# Supplementary Note: Mutants of a Minibinder Against the Chaperone Modulatory Protein CbpM

The target was the chaperone modulatory protein CbpM from Gammaproteobacteria, in a sequence that may be one domain of it.

Target sequence: MSAITVNTFDFDELCNHAGVTADIVVTIVEHGILAPSGREPRQWRFDVSAVLVVKRVVRLRRDLDLDWQGAALALELLDENQRLRAENAYLRRRLERFIDG

Starting minibinder, 89 residues: SPPTAKQLLDQLDDNAALTMGLIIWSHLKKDPGLKVPKAEFDAAKKAIKDAANSVKEVLETSPLTGAERARLERLKEDLQSKARFLEAQ

Backbone model:
Amino acid sequence: MSAITVNTFDFDELCNHAGVTADIVVTIVEHGILAPSGREPRQWRFDVSAVLVVKRVVRLRRDLDLDWQGAALALELLDENQRLRAENAYLRRRLERFIDG
Amino acid sequence: SPPTAKQLLDQLDDNAALTMGLIIWSHLKKDPGLKVPKAEFDAAKKAIKDAANSVKEVLETSPLTGAERARLERLKEDLQSKARFLEAQ
Repeated sequence: MSAITVNTFDFDELCNHAGVTADIVVTIVEHGILAPSGREPRQWRFDVSAVLVVKRVVRLRRDLDLDWQGAALALELLDENQRLRAENAYLRRRLERFIDG
Repeated sequence: SPPTAKQLLDQLDDNAALTMGLIIWSHLKKDPGLKVPKAEFDAAKKAIKDAANSVKEVLETSPLTGAERARLERLKEDLQSKARFLEAQ
């Protein structure tokens, strides 16, 4: 049986899945928030992670009344914070293993 | 305390399983003959049903404005309809 997954999609599909206009997606790519493959919007391919990024950056911009550069920075800082928290938890679990009797 | 309408909507926006489930629903709606692997199809059904139940729980437990209630009722009905479509496949 041949199974087809819908793991990637084009520019129009991203707009539809994320509930945003084409202008917003173009702006998000121009600010480096997304880095799709391809030279022109018609060639861009996206996956589910792109949908989540678009929804999140749009929400950050709206909720915090930021411009696009501010929303991009906020997203980057939140991602870095999450990464640091995960590393801290990992290191603490390793240290607790050696300390706990 | 129960989540606010905004907290619920933000949680649903961040939910990867729901997002993929809605993508799968959208493709099957457009092309009902599309073959989707069973595990992905089952995950889509579950994610949409779980989201509908989360909306239903907030409608039952959280203090809501009239506008918030109307929005969440429409969302619940939309998710339930999509789940029924997938069940019929």

All structures here are models, and every statement about binding rests on a computed judgement of a predicted interface, not on a laboratory measurement.

## 1. M20N

The M20N mutant, with its one change in the binder's helix 2, is predicted to be helpful compared with the starting design. M20 had packed against the target's V48. N20 is shorter and polar, and it kept only a light contact with that valine. Elsewhere, the binder's loop residue L34 gained packing against the target's V6. Losing a hydrophobic contact would not by itself suggest a gain, so the contacts explain this result only in part. One possible inference is that position 20 did not need a greasy side chain. M20N was carried forward, and this mutant became the best design so far.

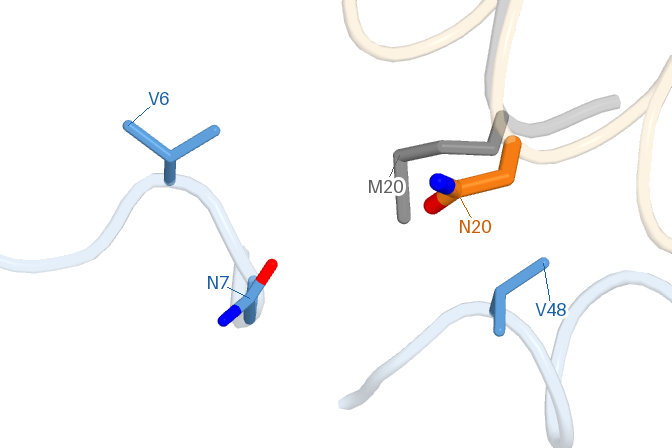
Close-up of M20N, with the old side chain in gray, the new one in orange and the target's V6, N7 and V48 in blue. Each close-up shows one of several predicted models, with close polar atoms joined by dashes; the text follows the consensus of the predictions, so the two can differ.

## 2. T19A + H27K

This mutant combined two changes in the binder's helix 2, T19A and H27K, and together they are expected to help. T19 had packed on the target's V48, V51 and L52, whereas A19 made only slight contact with V48 and L52. H27 had lightly touched the target's V6, F9, E13 and H17. In its place, the K27 side chain formed a hydrogen bond to the backbone of the target's T8. The binder's D13, in helix 1, also gained a salt bridge with the target's K55. A plausible reason is that lysine brought a lasting positive charge close to the acidic E13. Because the changes were made together, neither can be given the credit. Both were carried forward in the new best design so far.

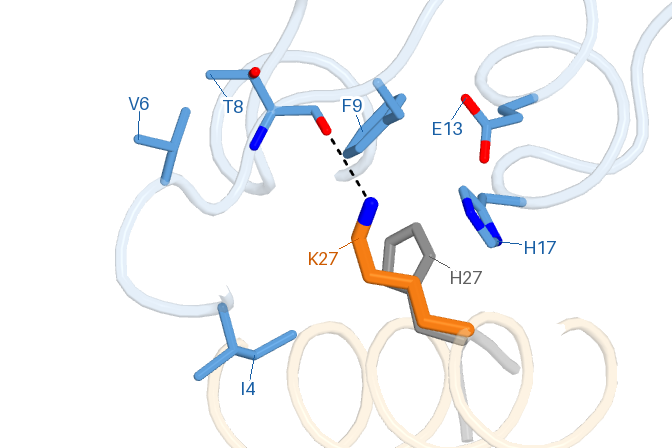
Close-up of H27K, showing the target's I4, V6, T8, F9, E13 and H17.

## 3. A19S

Exchanging A19 for serine gave a mutant that is predicted to be very harmful compared with the best design so far. A19 sat in helix 2 and touched the target's V48 and L52 only lightly. With S19, the model no longer settled on a placement that could be trusted, so there are no new contacts to interpret. Serine is only slightly larger than alanine, but it sets a hydroxyl group beside nonpolar target residues, which may have counted against it. That is a thin explanation for so large a drop. A19 was kept.

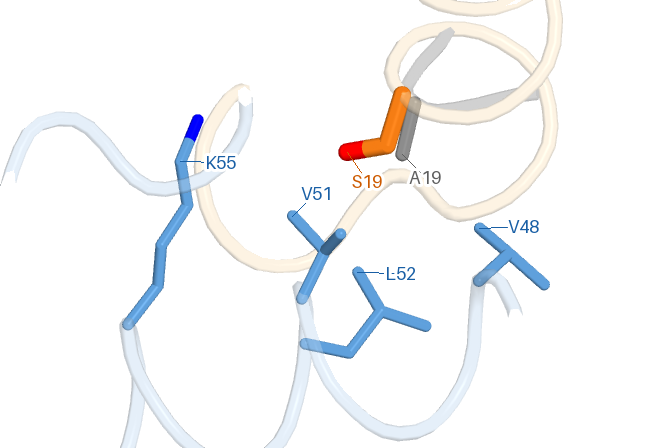
Close-up of A19S, with the mutant laid onto the earlier design's pose and the target's V48, V51, L52 and K55 drawn.

## 4. A19L

The A19L change, at the same helix 2 position, is expected to hurt binding badly. In contact terms, L19 did more than A19: it packed on the target's V51 and L52, where alanine had only brushed V48 and L52. The losses lay elsewhere. The binder's K27 no longer formed its hydrogen bond to the backbone of the target's T8, and the binder's K30 lost a salt bridge with the target's E13. One inference is that the bulk of leucine bought local packing at the expense of polar contacts made by the same helix. The best design so far stayed as it was, with A19.

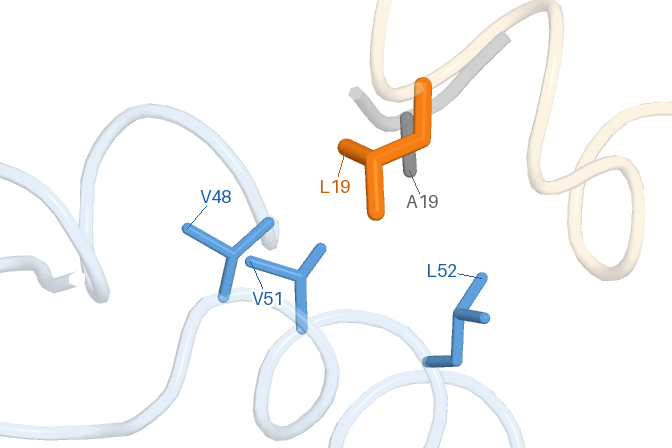
Close-up of A19L, showing the target's V48, V51 and L52.

## 5. N20Q

Lengthening N20 to glutamine is predicted to boost binding over the best design so far. N20, in helix 2, had made only a light contact with the target's V48. Q20 formed a hydrogen bond to the target's N7. Glutamine carries the same amide group as asparagine on a longer side chain, and the extra reach probably let it find a polar partner. The gain fits the earlier result at this position, where a polar residue had also been acceptable in place of methionine. N20Q was carried forward, making this mutant the best design so far.

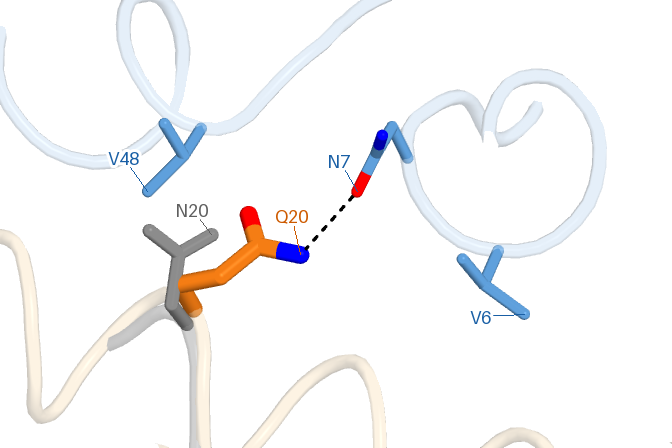
Close-up of N20Q, showing the target's V6, N7 and V48.

## 6. N15D

The N15D mutant is predicted to be harmless, ranking about level with the best design so far. N15 lay in the loop between the binder's helices 1 and 2, where it made no more than a slight contact with the target's L52. D15 made the same slight contact. The change added a negative charge, but the side chain had little to do with the target before or after, which probably explains why so little happened. Since it brought no improvement, N15D was not carried forward.

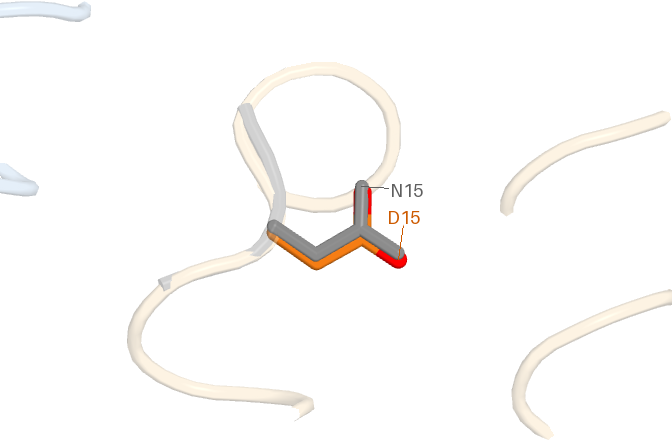
Close-up of N15D, with no target residue close enough to be drawn.

## 7. E40D

Shortening E40 to aspartate is likewise predicted to make no real difference. E40 sat in the binder's helix 3 and lightly touched the target's A3, V6 and N7. The shorter D40 kept no steady contact with the target at all. Those light touches therefore seem to have contributed little. Aspartate also preserved the negative charge, so the mutant does not show whether the charge itself mattered. The best design so far was left unchanged, with E40 in place.

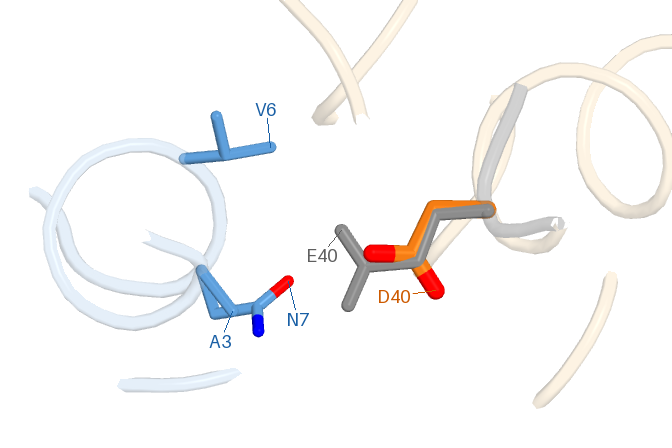
Close-up of E40D, showing the target's A3, V6 and N7.

## 8. N15S + I23M

Two changes were made together here, N15S in the loop after helix 1 and I23M in helix 2, and the pair is predicted to be harmful. S15 touched the target's L52 as lightly as N15 had. At position 23, isoleucine had packed on the target's F9, H17 and V48. M23 packed on V6, N7, F9 and V48, so it gained some neighbors but gave up H17. The binder's Q20 also picked up packing on V48. These contacts do not explain the loss. Methionine is more flexible than isoleucine, which may have made it a poorer fit, but the two changes were not tested apart. Neither was kept.

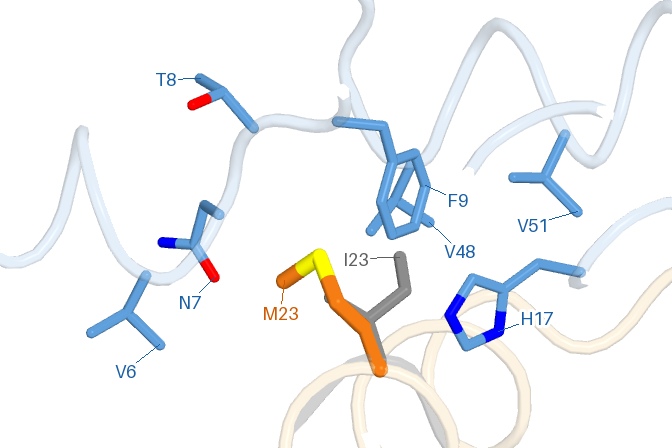
Close-up of I23M, showing the target's V6, N7, T8, F9, H17, V48 and V51.

## 9. K6R + D13W

The mutant with K6R and D13W, both in the binder's helix 1, is expected to bind far less well than the best design so far. K6 had formed a salt bridge with the target's D63, while D13 had both packed on the target's K55 and paired with its charge. No dependable placement emerged for the mutant, so the fate of these contacts is unknown. Arginine keeps the positive charge of lysine, but tryptophan cannot replace the negative charge of aspartate. The loss of the D13 charge is therefore a reasonable suspect, though the paired changes leave it unproven. Both original residues stayed.

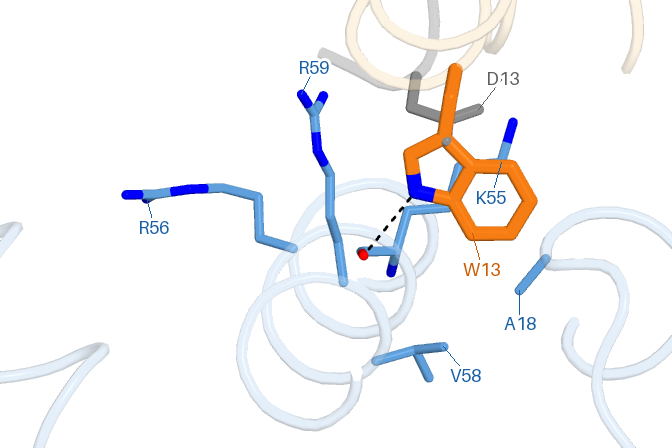
Close-up of D13W, showing the target's A18, K55, R56, V58 and R59.

## 10. D13V

With D13V as its only change, this mutant is predicted to diminish binding greatly. D13 had packed on the target's K55 and formed a salt bridge with it. V13 packed on more of the target, namely L52, K55, R56 and R59, and its own backbone made a hydrogen bond to R56. Even so, the binder as a whole settled in a different pose. The likely reason for the loss is that valine has no charge to offer a stretch of the target rich in lysine and arginine. Here, broader packing did not make up for the missing salt bridge. D13 was retained.

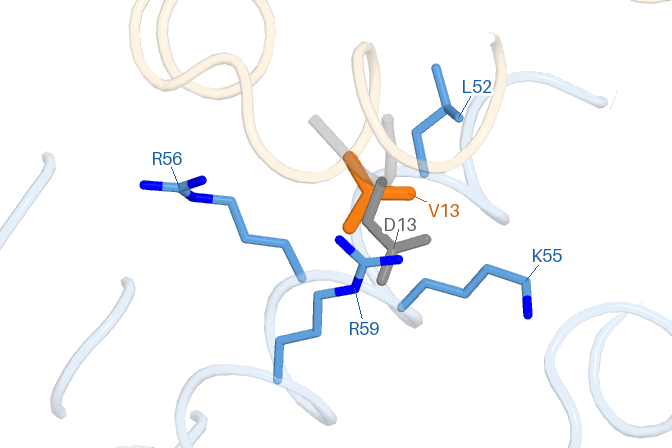
Close-up of D13V, showing the target's L52, K55, R56 and R59.

## 11. A19R

Putting arginine at position 19 is predicted to be severely harmful. In the best design so far, A19 made light contact with the target's V48, V51 and L52. The mutant gave no pose firm enough to show where R19 would go. Arginine is long and charged, and the residues nearest this position are nonpolar, so both its size and its charge may have been unwelcome. The earlier failure of leucine, which is large but uncharged, suggests that charge was not the only problem. The design kept A19.

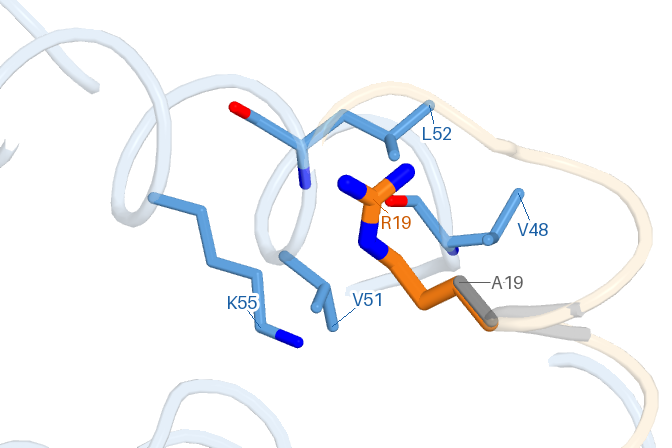
Close-up of A19R, with the mutant laid onto the earlier design's pose and the target's V48, V51, L52 and K55 drawn.

## 12. D13N + D14E

This mutant changed two neighboring acids in helix 1, D13N and D14E, and is expected to hurt binding by a wide margin. D13 had packed on and paired with the target's K55, and D14 had formed a salt bridge with the target's R59. Neither new residue could be placed with confidence. Asparagine is close to aspartate in size but lacks its charge, whereas glutamate keeps the charge on a longer side chain. The loss of charge at position 13 offers a simple explanation and agrees with D13V, but the added length at position 14 may also have mattered. Neither change was adopted.

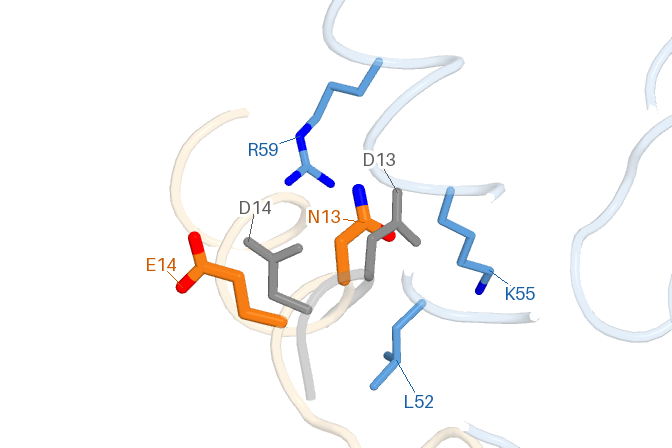
Close-up of D13N + D14E, with the mutant laid onto the earlier design's pose and the target's L52, K55 and R59 drawn.

## 13. K30Y + L34N

The combination of K30Y, in helix 2, and L34N, in the loop that follows it, is predicted to be very harmful. K30 had no steady contact with the target in the best design so far, while L34 packed on the target's V6. The modelled complex was too uncertain to show what Y30 and N34 did. Asparagine is polar and a poor substitute for leucine against a valine, so L34N may have contributed. The tyrosine cannot be cleared, however, because the changes came together. K30 and L34 both remained.

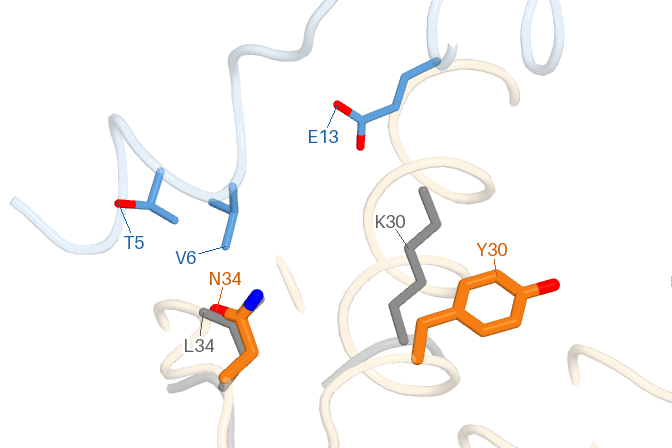
Close-up of K30Y + L34N, with the mutant laid onto the earlier design's pose and the target's T5, V6 and E13 drawn.

## 14. A16K + K27R

Two helix 2 changes, A16K and K27R, gave a mutant that is predicted to be harmful, though not drastically so. A16 had lightly touched the target's V48 and L52, and K16 packed on both. K27 had packed on the target's V6, formed a side-chain hydrogen bond to the backbone of T8 and paired with E13, despite lying near the like-charged R45. R27 kept the pairing with E13 and bonded to the backbones of T5 and T8, but lost the packing on V6. The binder's D10 gained a salt bridge with the target's R62, while Q20 lost its hydrogen bond to N7. The losses at V6 and N7 may have outweighed the gains, but which change was responsible is unclear. Neither was carried forward.

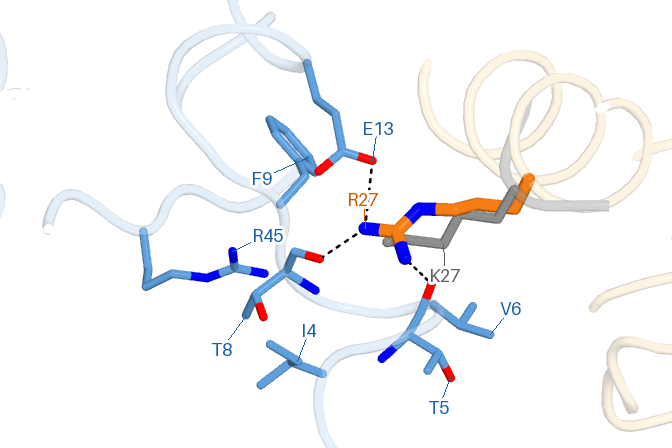
Close-up of K27R, showing the target's I4, T5, V6, T8, F9, E13 and R45.

## 15. E40V

Replacing E40 with valine in helix 3 is predicted to diminish binding greatly. E40 had only grazed the target's A3, V6 and N7, and V40 held no steady contact. Other binder residues gained packing: D14 on the target's R56, Q20 on V48 and I24 on V6. The contacts therefore do not account for the result. E40D had also lost the light touches and was harmless, so their absence is not a sufficient reason. Unlike aspartate, valine removes the negative charge, which may be the difference that mattered. E40 was kept.

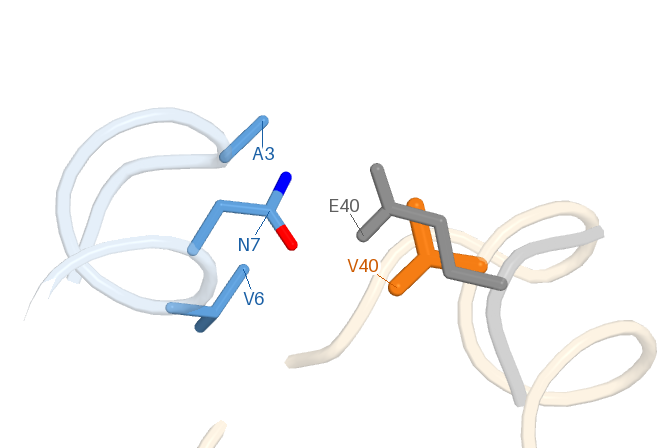
Close-up of E40V, showing the target's A3, V6 and N7.

## 16. A19R + K30H

The A19R change was tried again, this time with K30H, also in helix 2, and the mutant is expected to be far poorer than the best design so far. A19 had made its usual light contact with the target's V48, V51 and L52, and K30 had no steady contact. Once more the model offered no reliable placement. A19R alone had already been predicted to be severely harmful, so it is enough to account for this outcome, probably for the same reasons of size and charge. What K30H did cannot be told. Neither change was retained.

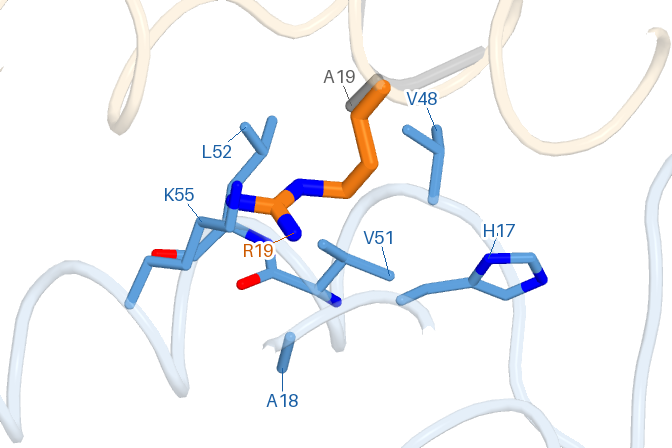
Close-up of A19R, with the mutant laid onto the earlier design's pose and the target's H17, A18, V48, V51, L52 and K55 drawn.

## 17. L34F

Swapping L34 for phenylalanine, in the loop after helix 2, is predicted to be strongly harmful. L34 had packed on the target's V6. F34 is also hydrophobic, yet the mutant had no clear predicted pose. Polarity cannot be the reason this time. Phenylalanine is larger, flat and rigid, and may simply have been too bulky for the space that leucine filled. The best design so far continued with L34.

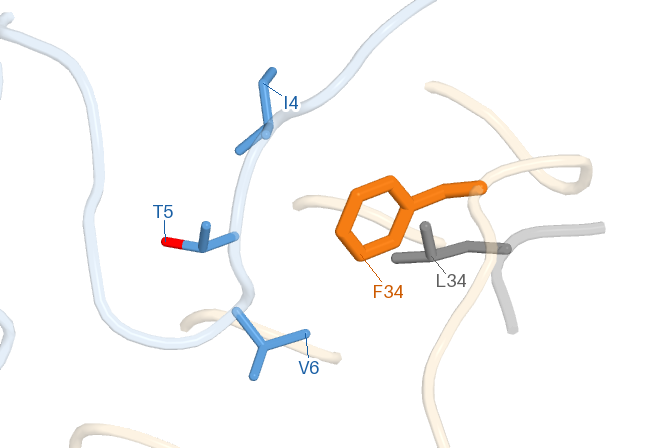
Close-up of L34F, showing the target's I4, T5 and V6.

## 18. D10A + E40R

This mutant joined D10A, in helix 1, to E40R, in helix 3, and is predicted to bind far more weakly. D10 had packed on the target's R59 and formed a salt bridge with it, although it also lay near the like-charged D63. A10 made no steady contact. R40 packed on the target's E76 and formed salt bridges with E76 and D79, contacts that belonged to a different pose of the binder. Losing the acid that faced R59 while adding a base that could pair with acids elsewhere may have favored the shift. The two effects were not separated, and both changes were dropped.

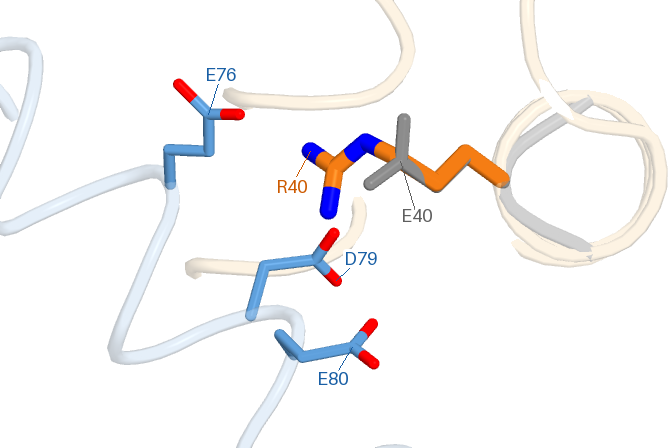
Close-up of E40R, with the old binder laid onto the new pose and the target's E76, D79 and E80 drawn.

## 19. A19K + K27R

A19K and K27R, both in helix 2, made a mutant that is expected to hurt binding severely. A19 had lightly touched the target's V48, V51 and L52. K27 had packed on V6, bonded to the backbone of T8 and paired with E13. No trustworthy pose showed what replaced these contacts. Lysine, like arginine, would bring length and charge to a nonpolar spot, so A19K is a likely contributor. K27R had also been part of a harmful pair before, and its share remains open. Neither change was kept.

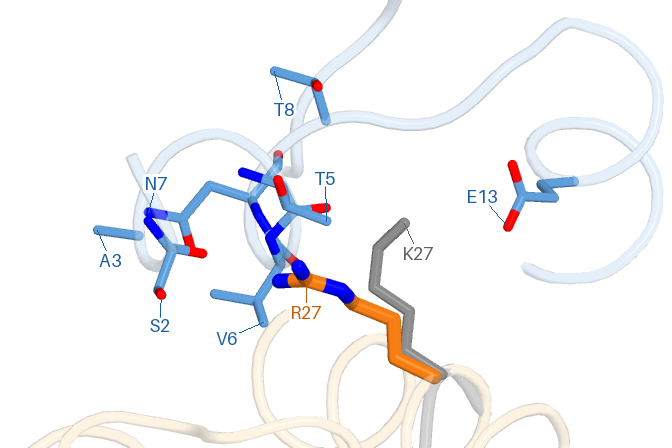
Close-up of K27R, with the mutant laid onto the earlier design's pose and the target's S2, A3, T5, V6, N7, T8 and E13 drawn.

## The best design overall

The best design overall was the N20Q mutant. It differed from the starting design by T19A, M20Q and H27K, and its binding is predicted to be far better.

Final sequence: SPPTAKQLLDQLDDNAALAQGLIIWSKLKKDPGLKVPKAEFDAAKKAIKDAANSVKEVLETSPLTGAERARLERLKEDLQSKARFLEAQ

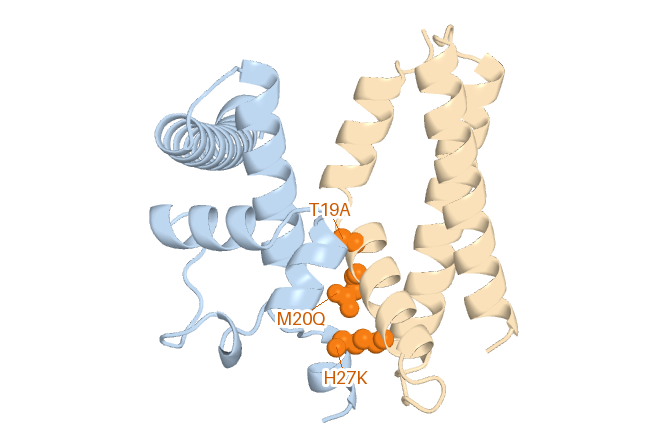
The whole final complex, with the target in pale blue, the binder in pale orange and the side chains that differ from the start as orange spheres.

## What this target wants from a binder

The predictions favor an acidic face on the binder's helix 1. D10 and D14 paired with the target's R59, and D13 with K55, while K6 answered the acidic D63. Position 13 has the clearest support: valine alone was very harmful, and the mutants with tryptophan or asparagine there also failed, though each carried a second change. The evidence for D10, D14 and K6 comes only from combined changes and from their modelled contacts.

On helix 2, the predictions favor a small residue at position 19, beside the target's V48, V51 and L52. Serine, leucine and arginine each failed there alone, and lysine failed in a pair. Alanine itself arrived together with H27K, so its own benefit over threonine was never isolated. At position 20, a polar side chain long enough to reach the target's N7 looked best. Isoleucine at 23 and lysine at 27 are reasonable choices to keep: I23 met a mostly nonpolar patch and K27 paired with E13, but their replacements were tested only alongside other changes.

At position 34, leucine's packing on the target's V6 is worth preserving, since phenylalanine was very harmful, as was the pair containing asparagine. At position 40, a negative charge seems safest: aspartate was harmless, valine was not, and arginine appeared in a failed pair.

What to avoid, then, is bulk or charge at position 19, the loss of the acid at 13, and the assumption that more packing means better binding. A19L and D13V both packed more widely on the target and were still predicted to be much worse.